Reading a nanobody interface one replacement at a time: a binder for an NlpC/P60 family protein

The target is an NlpC/P60 family protein from Bacteroidales, possibly one domain of a longer chain. Proteins of this family are typically enzymes that cut bacterial cell-wall peptides. Every structure and every outcome described here is computed; nothing has been measured in a laboratory.

The target's sequence is: MGGMTMSGVDCSGFVYNVYKDVYGISLPRNSQDIEKVVDPINDRKKLEEGDLVFFNGRSGKVNHVGIYIKDDTFVHTSTSRGVMISNLNEKYWANVYRRGGRHPELKDKKDKNKKA

The binder is a nanobody, a single antibody domain that binds mainly through three loops, CDR1, CDR2 and CDR3. Residues are numbered sequentially along each chain.

The starting binder's sequence is: QVQLVESGGGLVQAGGSLRLSCAASGYTDDIIVFGWFRQAPGKEREGVAAMSSSGVLRLYADSVKGRFTISRDKGKNTVYLQMDSLKPEDTATYYCAAHRSTRGGGTEVQWGQGTQVTVSS

A model of the two together, with the target as the first chain:
């Protein structure tokens, strides 16, 4: 599933690579398993930079994942368009939004990487 | 609004280095992500590097990972792209971009005018 992306992988592979490269956190490779290892965040107002945002597919299962930045804005990728910046309030993303998540190690790793 | 001015482009031999600068002026408090993009003749504009406004998240295209480094001035008004081990394939016009959220739930992008980078073999 490689393509012309900034990471060269699909959405979960992008998140996997960013978490490893930026935070030193090893995530599972697919979006459904990633959701299982994070603490859920159901209130969008509690999202912080680095948190994950999950989106449903047609089956009602996690189909897409991105990394939250701020102001409802997240970074993610698709195999056809590469790295994209999108907003949770855009009609398409709002309609499929599932929930946020925070990896248990994220806070400690963000504190160490603040200057990087 | 924010205004972005790129500088630092030029002609360099393969294997060489350049440092691009993006001076940001005006209102910058609502910027979410700074980015560098490039466009070669006959190709679509592509993302090269991005950095969250906090500086913590830094992202690179696979084609430049390990060679290019995005950074910012401690004074916060200038974003840089250090380009090392340049290849002829890096030849392009390079654009600085600032991404802002909108009240309507989308992203607005402010672009600079671009700076040319030409890498000769």
């Amino acid at each position: 599933m490689g393509g012309m992306t900034m990471s060269g992988v699909d959405c979960s592979g992008f998140v996997y690579n960013v978490y490893k490269d930026v935070y030193g956190i090893s995530l599972p490779r697919n979006s459904q398993d990633i959701e299982k290892v994070v603490d859920p965040i159901n209130d969008r107002k509690k999202l912080e930079e680095g948190d994950l945002v999950f989106f449903n597919g047609r089956s009602g299962k996690v189909n897409h994942v991105g990394i939250y930045i701020k102001d409802d804005t997240f970074v993610h990728t698709s195999t056809s368009r590469g790295v994209m910046i999108s907003n949770l309030n855009e009609k398409y993303w709002a309609n499929v939004y599932r929930r946020g998540g925070r990896h248990p190690e994220l806070k400690d790793k963000k504190d160490k990487n603040k200057k990087a | 609004q924010v205004q972005l001015v790129e500088s630092g482009g030029g002609l360099v031999q393969a294997g060489g280095s350049l440092r691009l600068s993006c001076a940001a002026s005006g209102y910058t408090d609502d910027i979410i992500v700074f980015g560098w993009f490039r466009q070669a003749p006959g190709k679509e504009r592509e993302g090269v590097a991005a950095m969250s406004s906090s500086g913590v998240l830094r992202l690179y295209a696979d084609s430049v990972k390990g060679r290019f480094t995005i950074s910012r001035d401690k004074g916060k008004n200038t974003v840089y792209l250090q380009m090392d081990s340049l290849k002829p394939e890096d030849t392009a016009t390079y654009y600085c971009a600032a991404h802002r959220s909108t009240r309507g739930g989308g992203t607005e992008v402010q672009w600079g005018q671009g700076t040319q980078v030409t890498v000769s073999s």

The modelled site on the target mixes greasy and charged patches. Phe14, Val18, Val22 and Tyr23 lie on helices, Ile69, Val75 and Ile85 on strands, and the acidic Glu49 and Asp71 in loops. In the starting binder, CDR2 residues Leu57 and Leu59 cover much of the greasy surface, while Ser52 and Ser54 hydrogen-bond to Glu49. CDR1 residues Ile32 and Val33 pack on Ile69, and CDR3 residues His99 and Ser101 meet Ile85 and Asp71. At the framework edge, Glu44 pairs with Arg81 and Lys65 with Asp21. Each candidate below is compared with the parent, meaning the best design so far.

Does S54A/S101E render the binder less effective at binding the target?
Prediction: Yes, less effective, so the parent stays. In CDR2, Ser54 hydrogen-bonds to the target's Glu49, and Ala54 only grazes it. In CDR3, Ser101 packs against Asp71, and Glu101 brings a negative charge close to that same acid. Lost polarity and charge repulsion would both fit the result, but the pair cannot be separated.

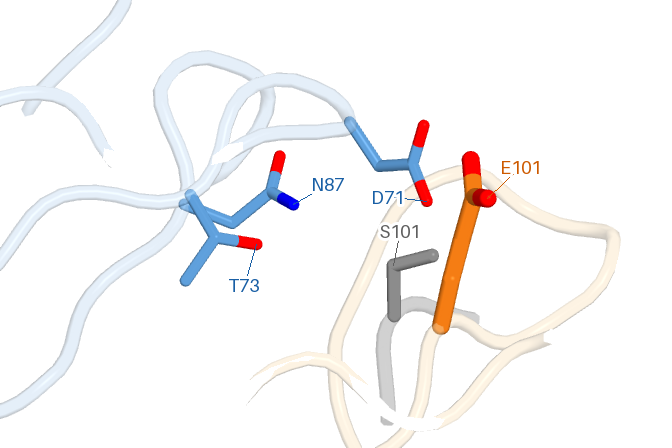
Close-up of S101E, with the old side chain gray, the new one orange and the target's Asp71, Thr73 and Asn87 blue. Throughout, dashed lines are the polar contacts of just the one model drawn; the text follows the consensus of the predictions, so the two can differ.

Would S53Q/G105Y tighten or loosen the grip on the target?
Prediction: Neither, likely, and the parent is kept. Ser53 in CDR2 has only a faint contact with the target's Lys70, and Gln53 has no steady one. In CDR3, Gly105 lies lightly against Asn87 and Asn89, whereas Tyr105 packs on Asn89. The binder's Phe37 also gains packing on the target's Met1. The added contact may simply be worth little.

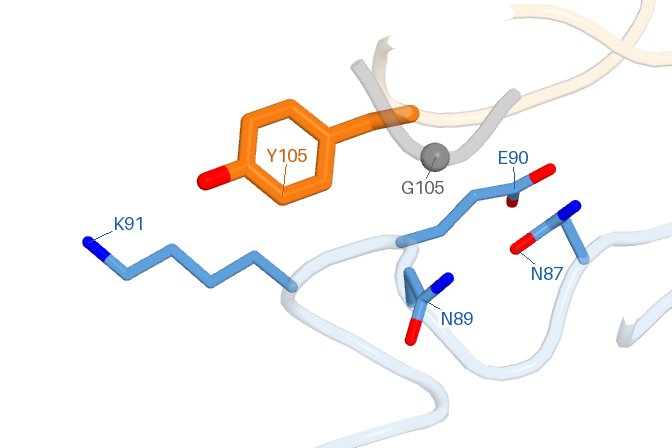
Close-up of G105Y, with the target's Asn87, Asn89, Glu90 and Lys91.

Any binding benefit from S101G?
Prediction: No benefit, no harm; the parent is unchanged. Gly101 has no side chain and loses the steady packing that Ser101 has on the target's Asp71. In this parent Ser101 makes no hydrogen bond to the target, so there is probably little to lose.

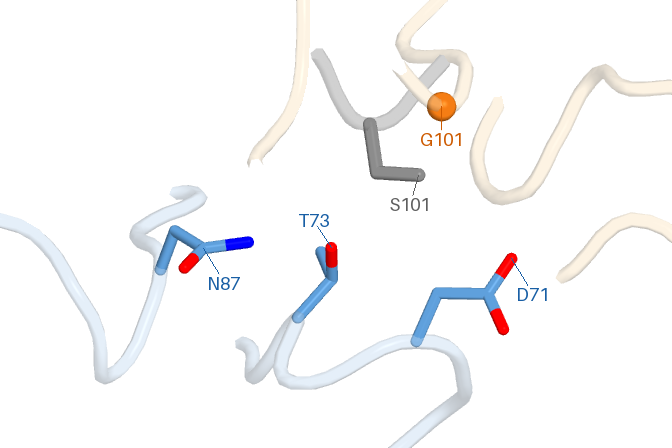
Close-up of S101G, with the target's Asp71, Thr73 and Asn87.

Does G105I render the binder less effective at binding the target?
Prediction: No; equally effective, and the parent stays. Gly105 in CDR3 has only slight contact with the target's Asn87 and Asn89, and Ile105 has just as slight a touch on Asn89. Ile32 in CDR1 stops packing on Ile69. A greasy side chain probably finds little to gain beside polar asparagines.

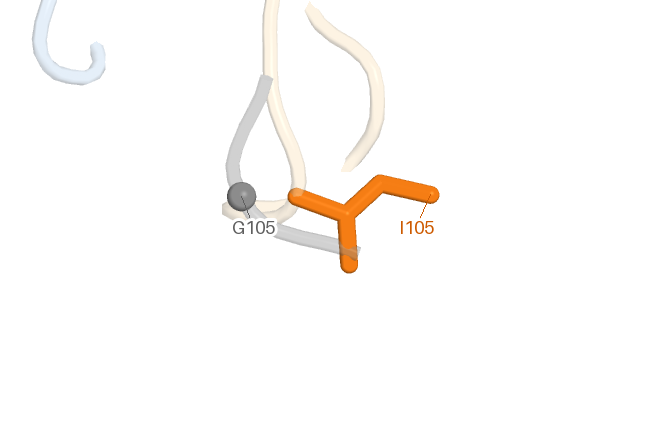
Close-up of G105I, with the old binder laid onto the new pose; no target residue is close enough to be drawn.

Would R58M tighten or loosen the grip on the target?
Prediction: Neither, likely, so the parent is retained. Arg58 in CDR2 grazes the target's Val22, and Met58 does the same. The replacement removes a positive charge, but that charge has no recorded partner on the target, which fits the flat result.

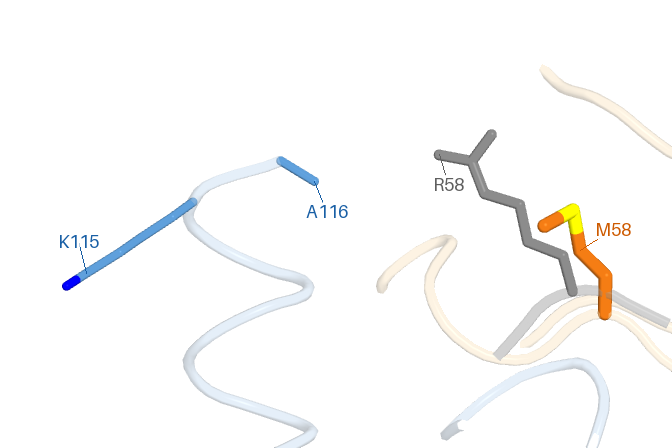
Close-up of R58M, with the target's Lys115 and Ala116.

Any binding benefit from I31Y?
Prediction: Yes, a predicted benefit, and this candidate becomes the parent. Neither Ile31 nor Tyr31, in CDR1, has a steady contact with the target. The changes appear elsewhere: Ser101 now hydrogen-bonds to Asn87 and to the backbone of Asp71, while Ile32 loses its packing on Ile69. The new bonds may help, but the contacts do not show how Tyr31 would bring them about.

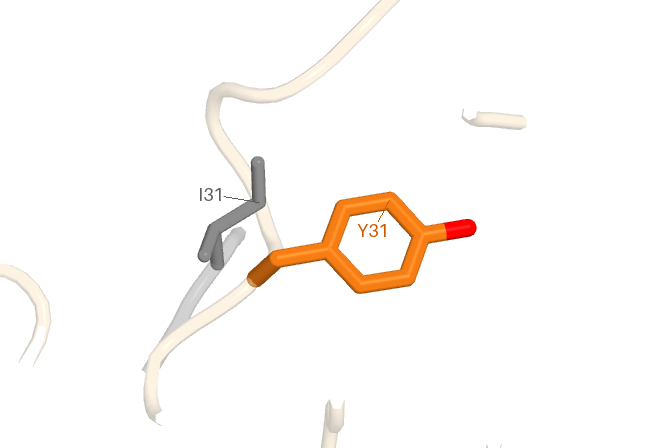
Close-up of I31Y; no target residue is close enough to be drawn.

Does V33F/S54Y render the binder less effective at binding the target?
Prediction: Yes, far less effective; the parent stands. Phe33 in CDR1 still packs on the target's Ile69 and Ile85, as Val33 does. In CDR2, Ser54 gives up its hydrogen bond to Glu49, and Tyr54 only skims Lys70. The whole pose shifts, and framework residues Glu46 and Gly47 lose contacts with Arg81 and Val83. Two larger aromatic side chains may crowd the interface, though their shares are unknown.

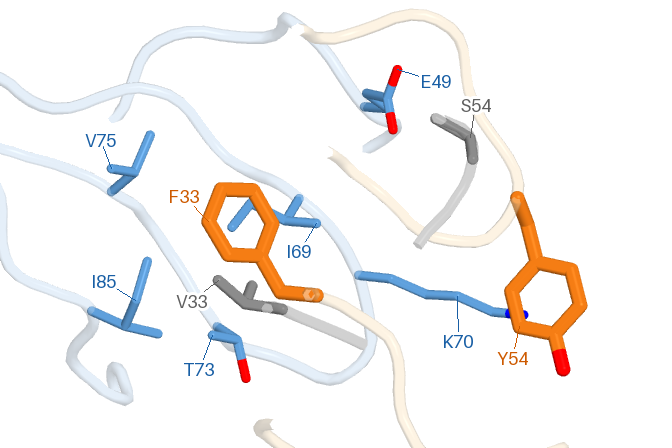
Close-up of V33F/S54Y, with the target's Glu49, Ile69, Lys70, Thr73, Val75 and Ile85.

Would S101D/T107N tighten or loosen the grip on the target?
Prediction: Loosen it, so the parent is not replaced. Both replacements are in CDR3. Asp101 still packs on the target's Asp71 but loses the hydrogen bonds that Ser101 makes to Asn87 and to the backbone of Asp71. Asn107 gains one to Thr73, where Thr107 has only light contacts, and Gly105 loses a backbone bond with Glu90. Placing an acid beside an acid is a likely cost, though the pair is untested separately.

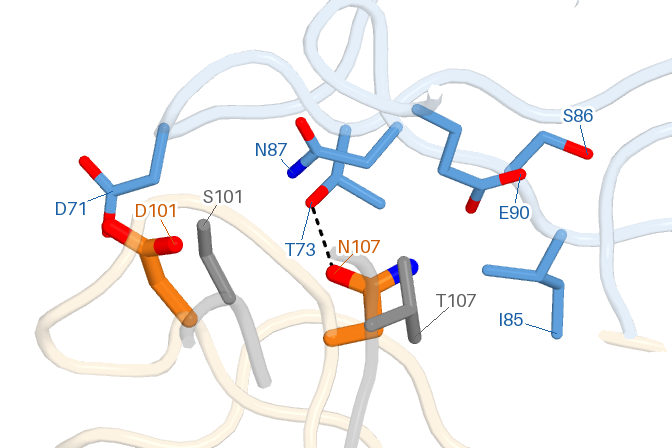
Close-up of S101D/T107N, with the target's Asp71, Thr73, Ile85, Ser86, Asn87 and Glu90.

Any binding benefit from H99Y/G105A?
Prediction: Yes, a predicted benefit, and the pair is carried forward in a new parent. In CDR3, Tyr99 packs on the target's Ile85 just as His99 does. Ala105 has no steady contact, and Gly105's backbone bond with Glu90 is gone. Thr107 now hydrogen-bonds to Thr73 and Asn87, and Ser101 to Asp71. These polar contacts may outweigh the lost one, but neither replacement can claim the gain alone.

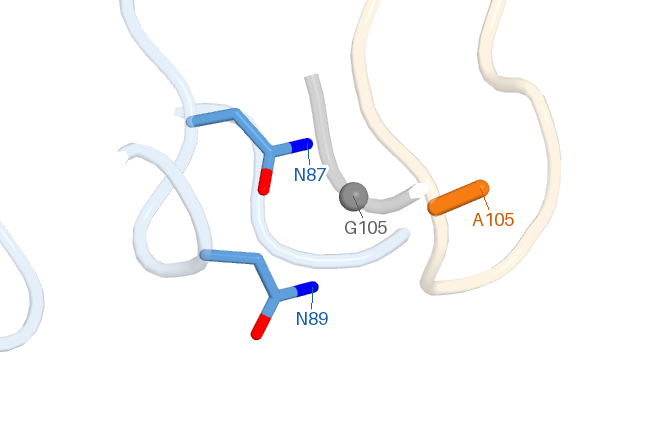
Close-up of G105A, with the target's Asn87 and Asn89.

Does S52M render the binder less effective at binding the target?
Prediction: Yes, far less effective, and the parent remains. Ser52 in CDR2 both hydrogen-bonds to the target's Glu49 and packs on Ile69. Met52 keeps only the packing. The pose shifts, and Leu57 loses its contacts with Tyr23 and Glu49. A longer, greasy side chain cannot replace the polar partner Glu49 had, which probably matters here.

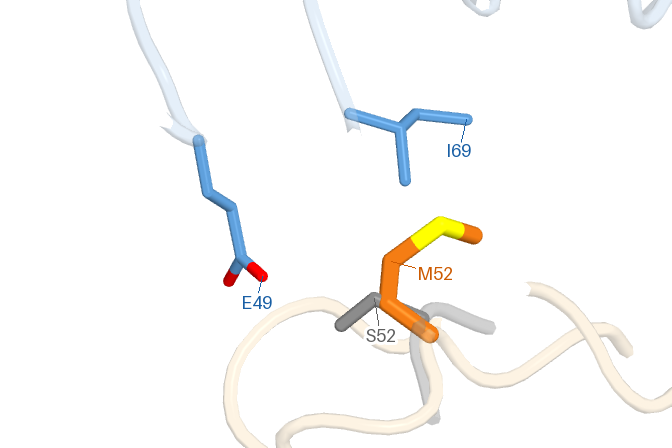
Close-up of S52M, with the target's Glu49 and Ile69.

Would Y99R/R103N tighten or loosen the grip on the target?
Prediction: Neither, likely; the parent is kept. In CDR3, Arg99 still packs on the target's Ile85, adds Thr73 and forms a salt bridge with Glu90. Residue 103 has no steady contact before or after. Against these gains, Ser101 loses its packing on Asp71 and Thr107 its hydrogen bond to Thr73. Gains and losses may roughly cancel.

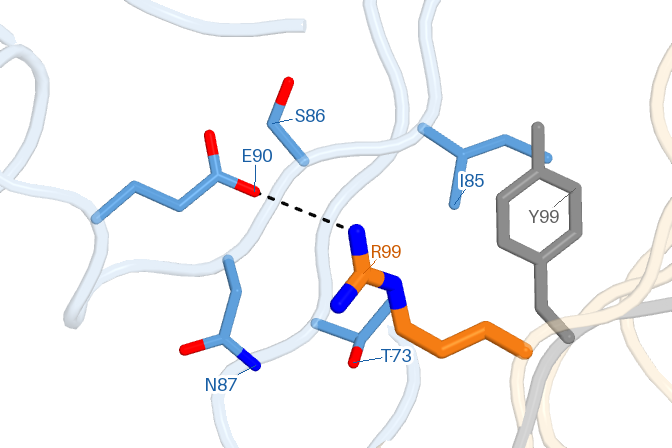
Close-up of Y99R, with the target's Thr73, Ile85, Ser86, Asn87 and Glu90.

Any binding benefit from L57R/S101K?
Prediction: None. It's a large liability, and the parent stays. Leu57 in CDR2 packs on the target's Val22, Tyr23, Glu49 and Ile67. Arg57 hydrogen-bonds to Tyr23 and to the backbone of Glu49, but loses Val22 and Ile67 and sits near the like-charged Lys110. In CDR3, Lys101 packs on Asp71 without Ser101's hydrogen bond. A charge in a greasy spot is a plausible cost, though the blame cannot be divided.

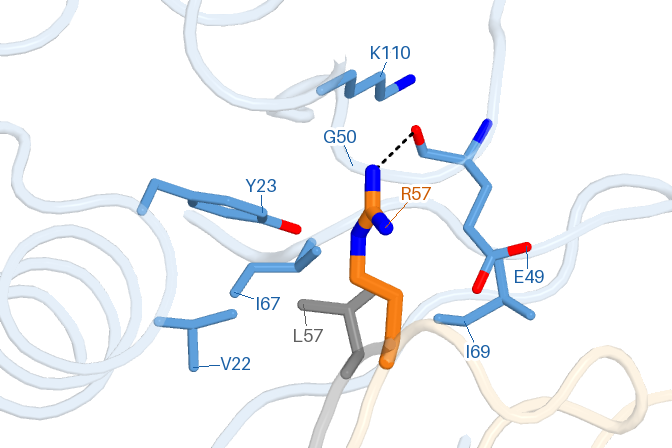
Close-up of L57R, with the target's Val22, Tyr23, Glu49, Gly50, Ile67, Ile69 and Lys110.

Does S52N/V109A render the binder less effective at binding the target?
Prediction: No, more effective, and this candidate becomes the parent. Asn52 in CDR2 keeps both roles of Ser52, the hydrogen bond to the target's Glu49 and the packing on Ile69. Residue 109 in CDR3 has no steady contact either way. Ser54 loses its own bond to Glu49, so the contacts do not clearly explain the gain, and the two replacements are not separated.

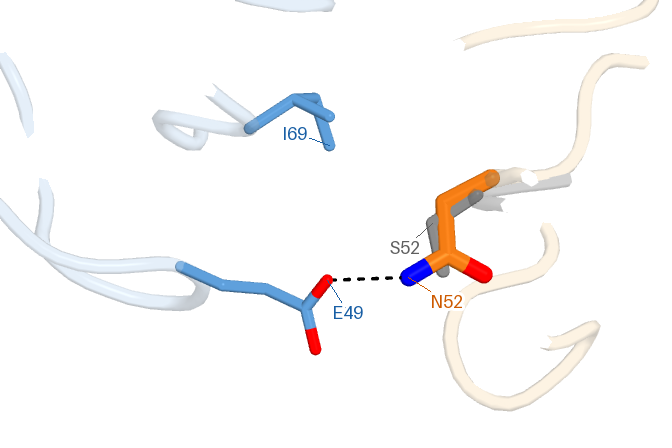
Close-up of S52N, with the target's Glu49 and Ile69.

Would A50P tighten or loosen the grip on the target?
Prediction: Loosen it; the parent holds. Ala50 in CDR2 lightly touches the target's Val83 and Ile85, and Pro50 packs on both. Phe37, Glu46 and Leu59 gain contacts too, while Val33 loses Ile69. More contact with a worse result suggests a cost elsewhere, possibly proline's stiff backbone.

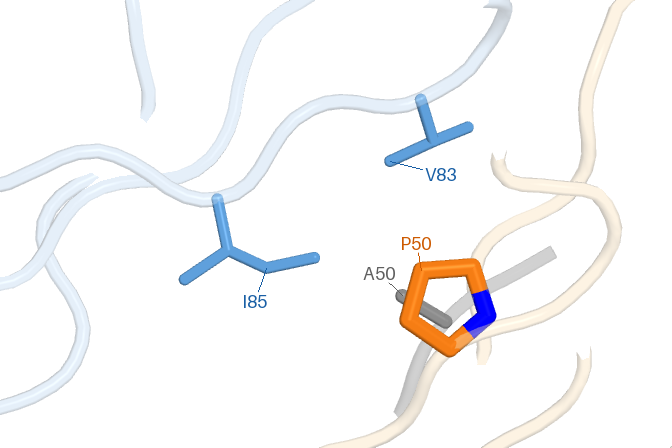
Close-up of A50P, with the target's Val83 and Ile85.

Any binding benefit from S101N?
Prediction: No benefit, no harm, so the parent is unchanged. Asn101 in CDR3 packs on the target's Asp71 and hydrogen-bonds to its backbone, much as Ser101 packs on and bonds to the same residue. Both side chains are polar and uncharged, which may be why they are interchangeable. Elsewhere, the binder's Asp62 comes near the like-charged Asp10.

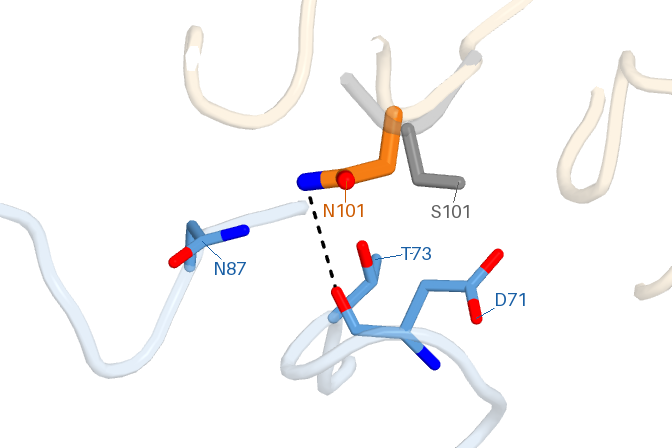
Close-up of S101N, with the target's Asp71, Thr73 and Asn87.

Does L59F/Y99S render the binder less effective at binding the target?
Prediction: No; equally effective, and the parent stays. Phe59 in CDR2 keeps the target's Phe14 and Val75, loses Val83, and adds Val18, Ile67 and Ile69. In CDR3, Ser99 only brushes Ile85, where Tyr99 packs. Wider greasy contact at one position may offset the loss at the other.

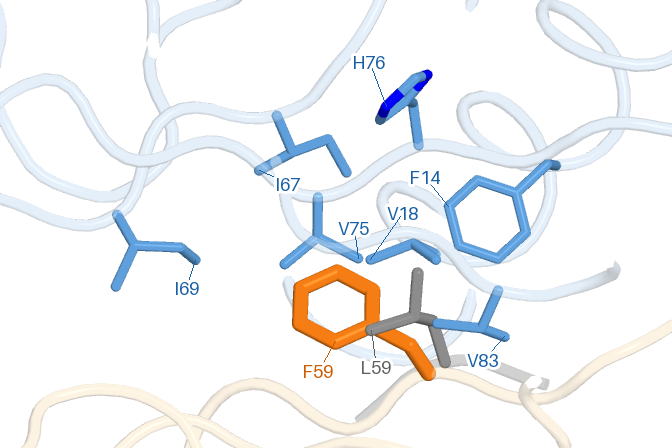
Close-up of L59F, with the target's Phe14, Val18, Ile67, Ile69, Val75, His76 and Val83.

The best design overall is therefore the S52N/V109A candidate, which also carries I31Y and H99Y/G105A. It is predicted to be far better than the starting binder.

The final binder's sequence is: QVQLVESGGGLVQAGGSLRLSCAASGYTDDYIVFGWFRQAPGKEREGVAAMNSSGVLRLYADSVKGRFTISRDKGKNTVYLQMDSLKPEDTATYYCAAYRSTRGAGTEAQWGQGTQVTVSS

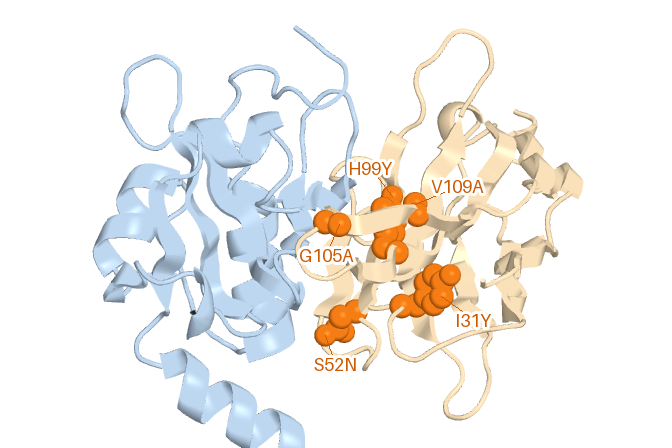
The whole final complex, with the target pale blue, the binder pale orange and the side chains that differ from the start shown as orange spheres.

What does this target want from a binder? The predictions favor a greasy core ringed by small, polar, uncharged groups. In CDR2, Leu57 covers Val22 and Tyr23, and its one replacement, arginine, came with a large predicted loss, though alongside a second change. Position 59 faces Phe14 and Val75 and seems to accept leucine or phenylalanine. In CDR1, Val33 packs on Ile69 and Ile85.

Position 52 needs a side chain that can hydrogen-bond to Glu49. Serine and asparagine both do so, while methionine alone is predicted to be far worse. Position 101, beside Asp71, suits serine or asparagine. Glycine was harmless in the starting binder, before Ser101 had hydrogen bonds to lose. Acids there appeared only in weaker pairs, so avoiding them is sensible but not proven.

Position 99 is forgiving: tyrosine, arginine and serine all appear without a predicted loss, though always with a partner change. Position 105 also tolerates variety. Tyr31 helps in the predictions without touching the target, a reminder that contacts do not tell the whole story. Proline at position 50 is best avoided, even though it adds packing.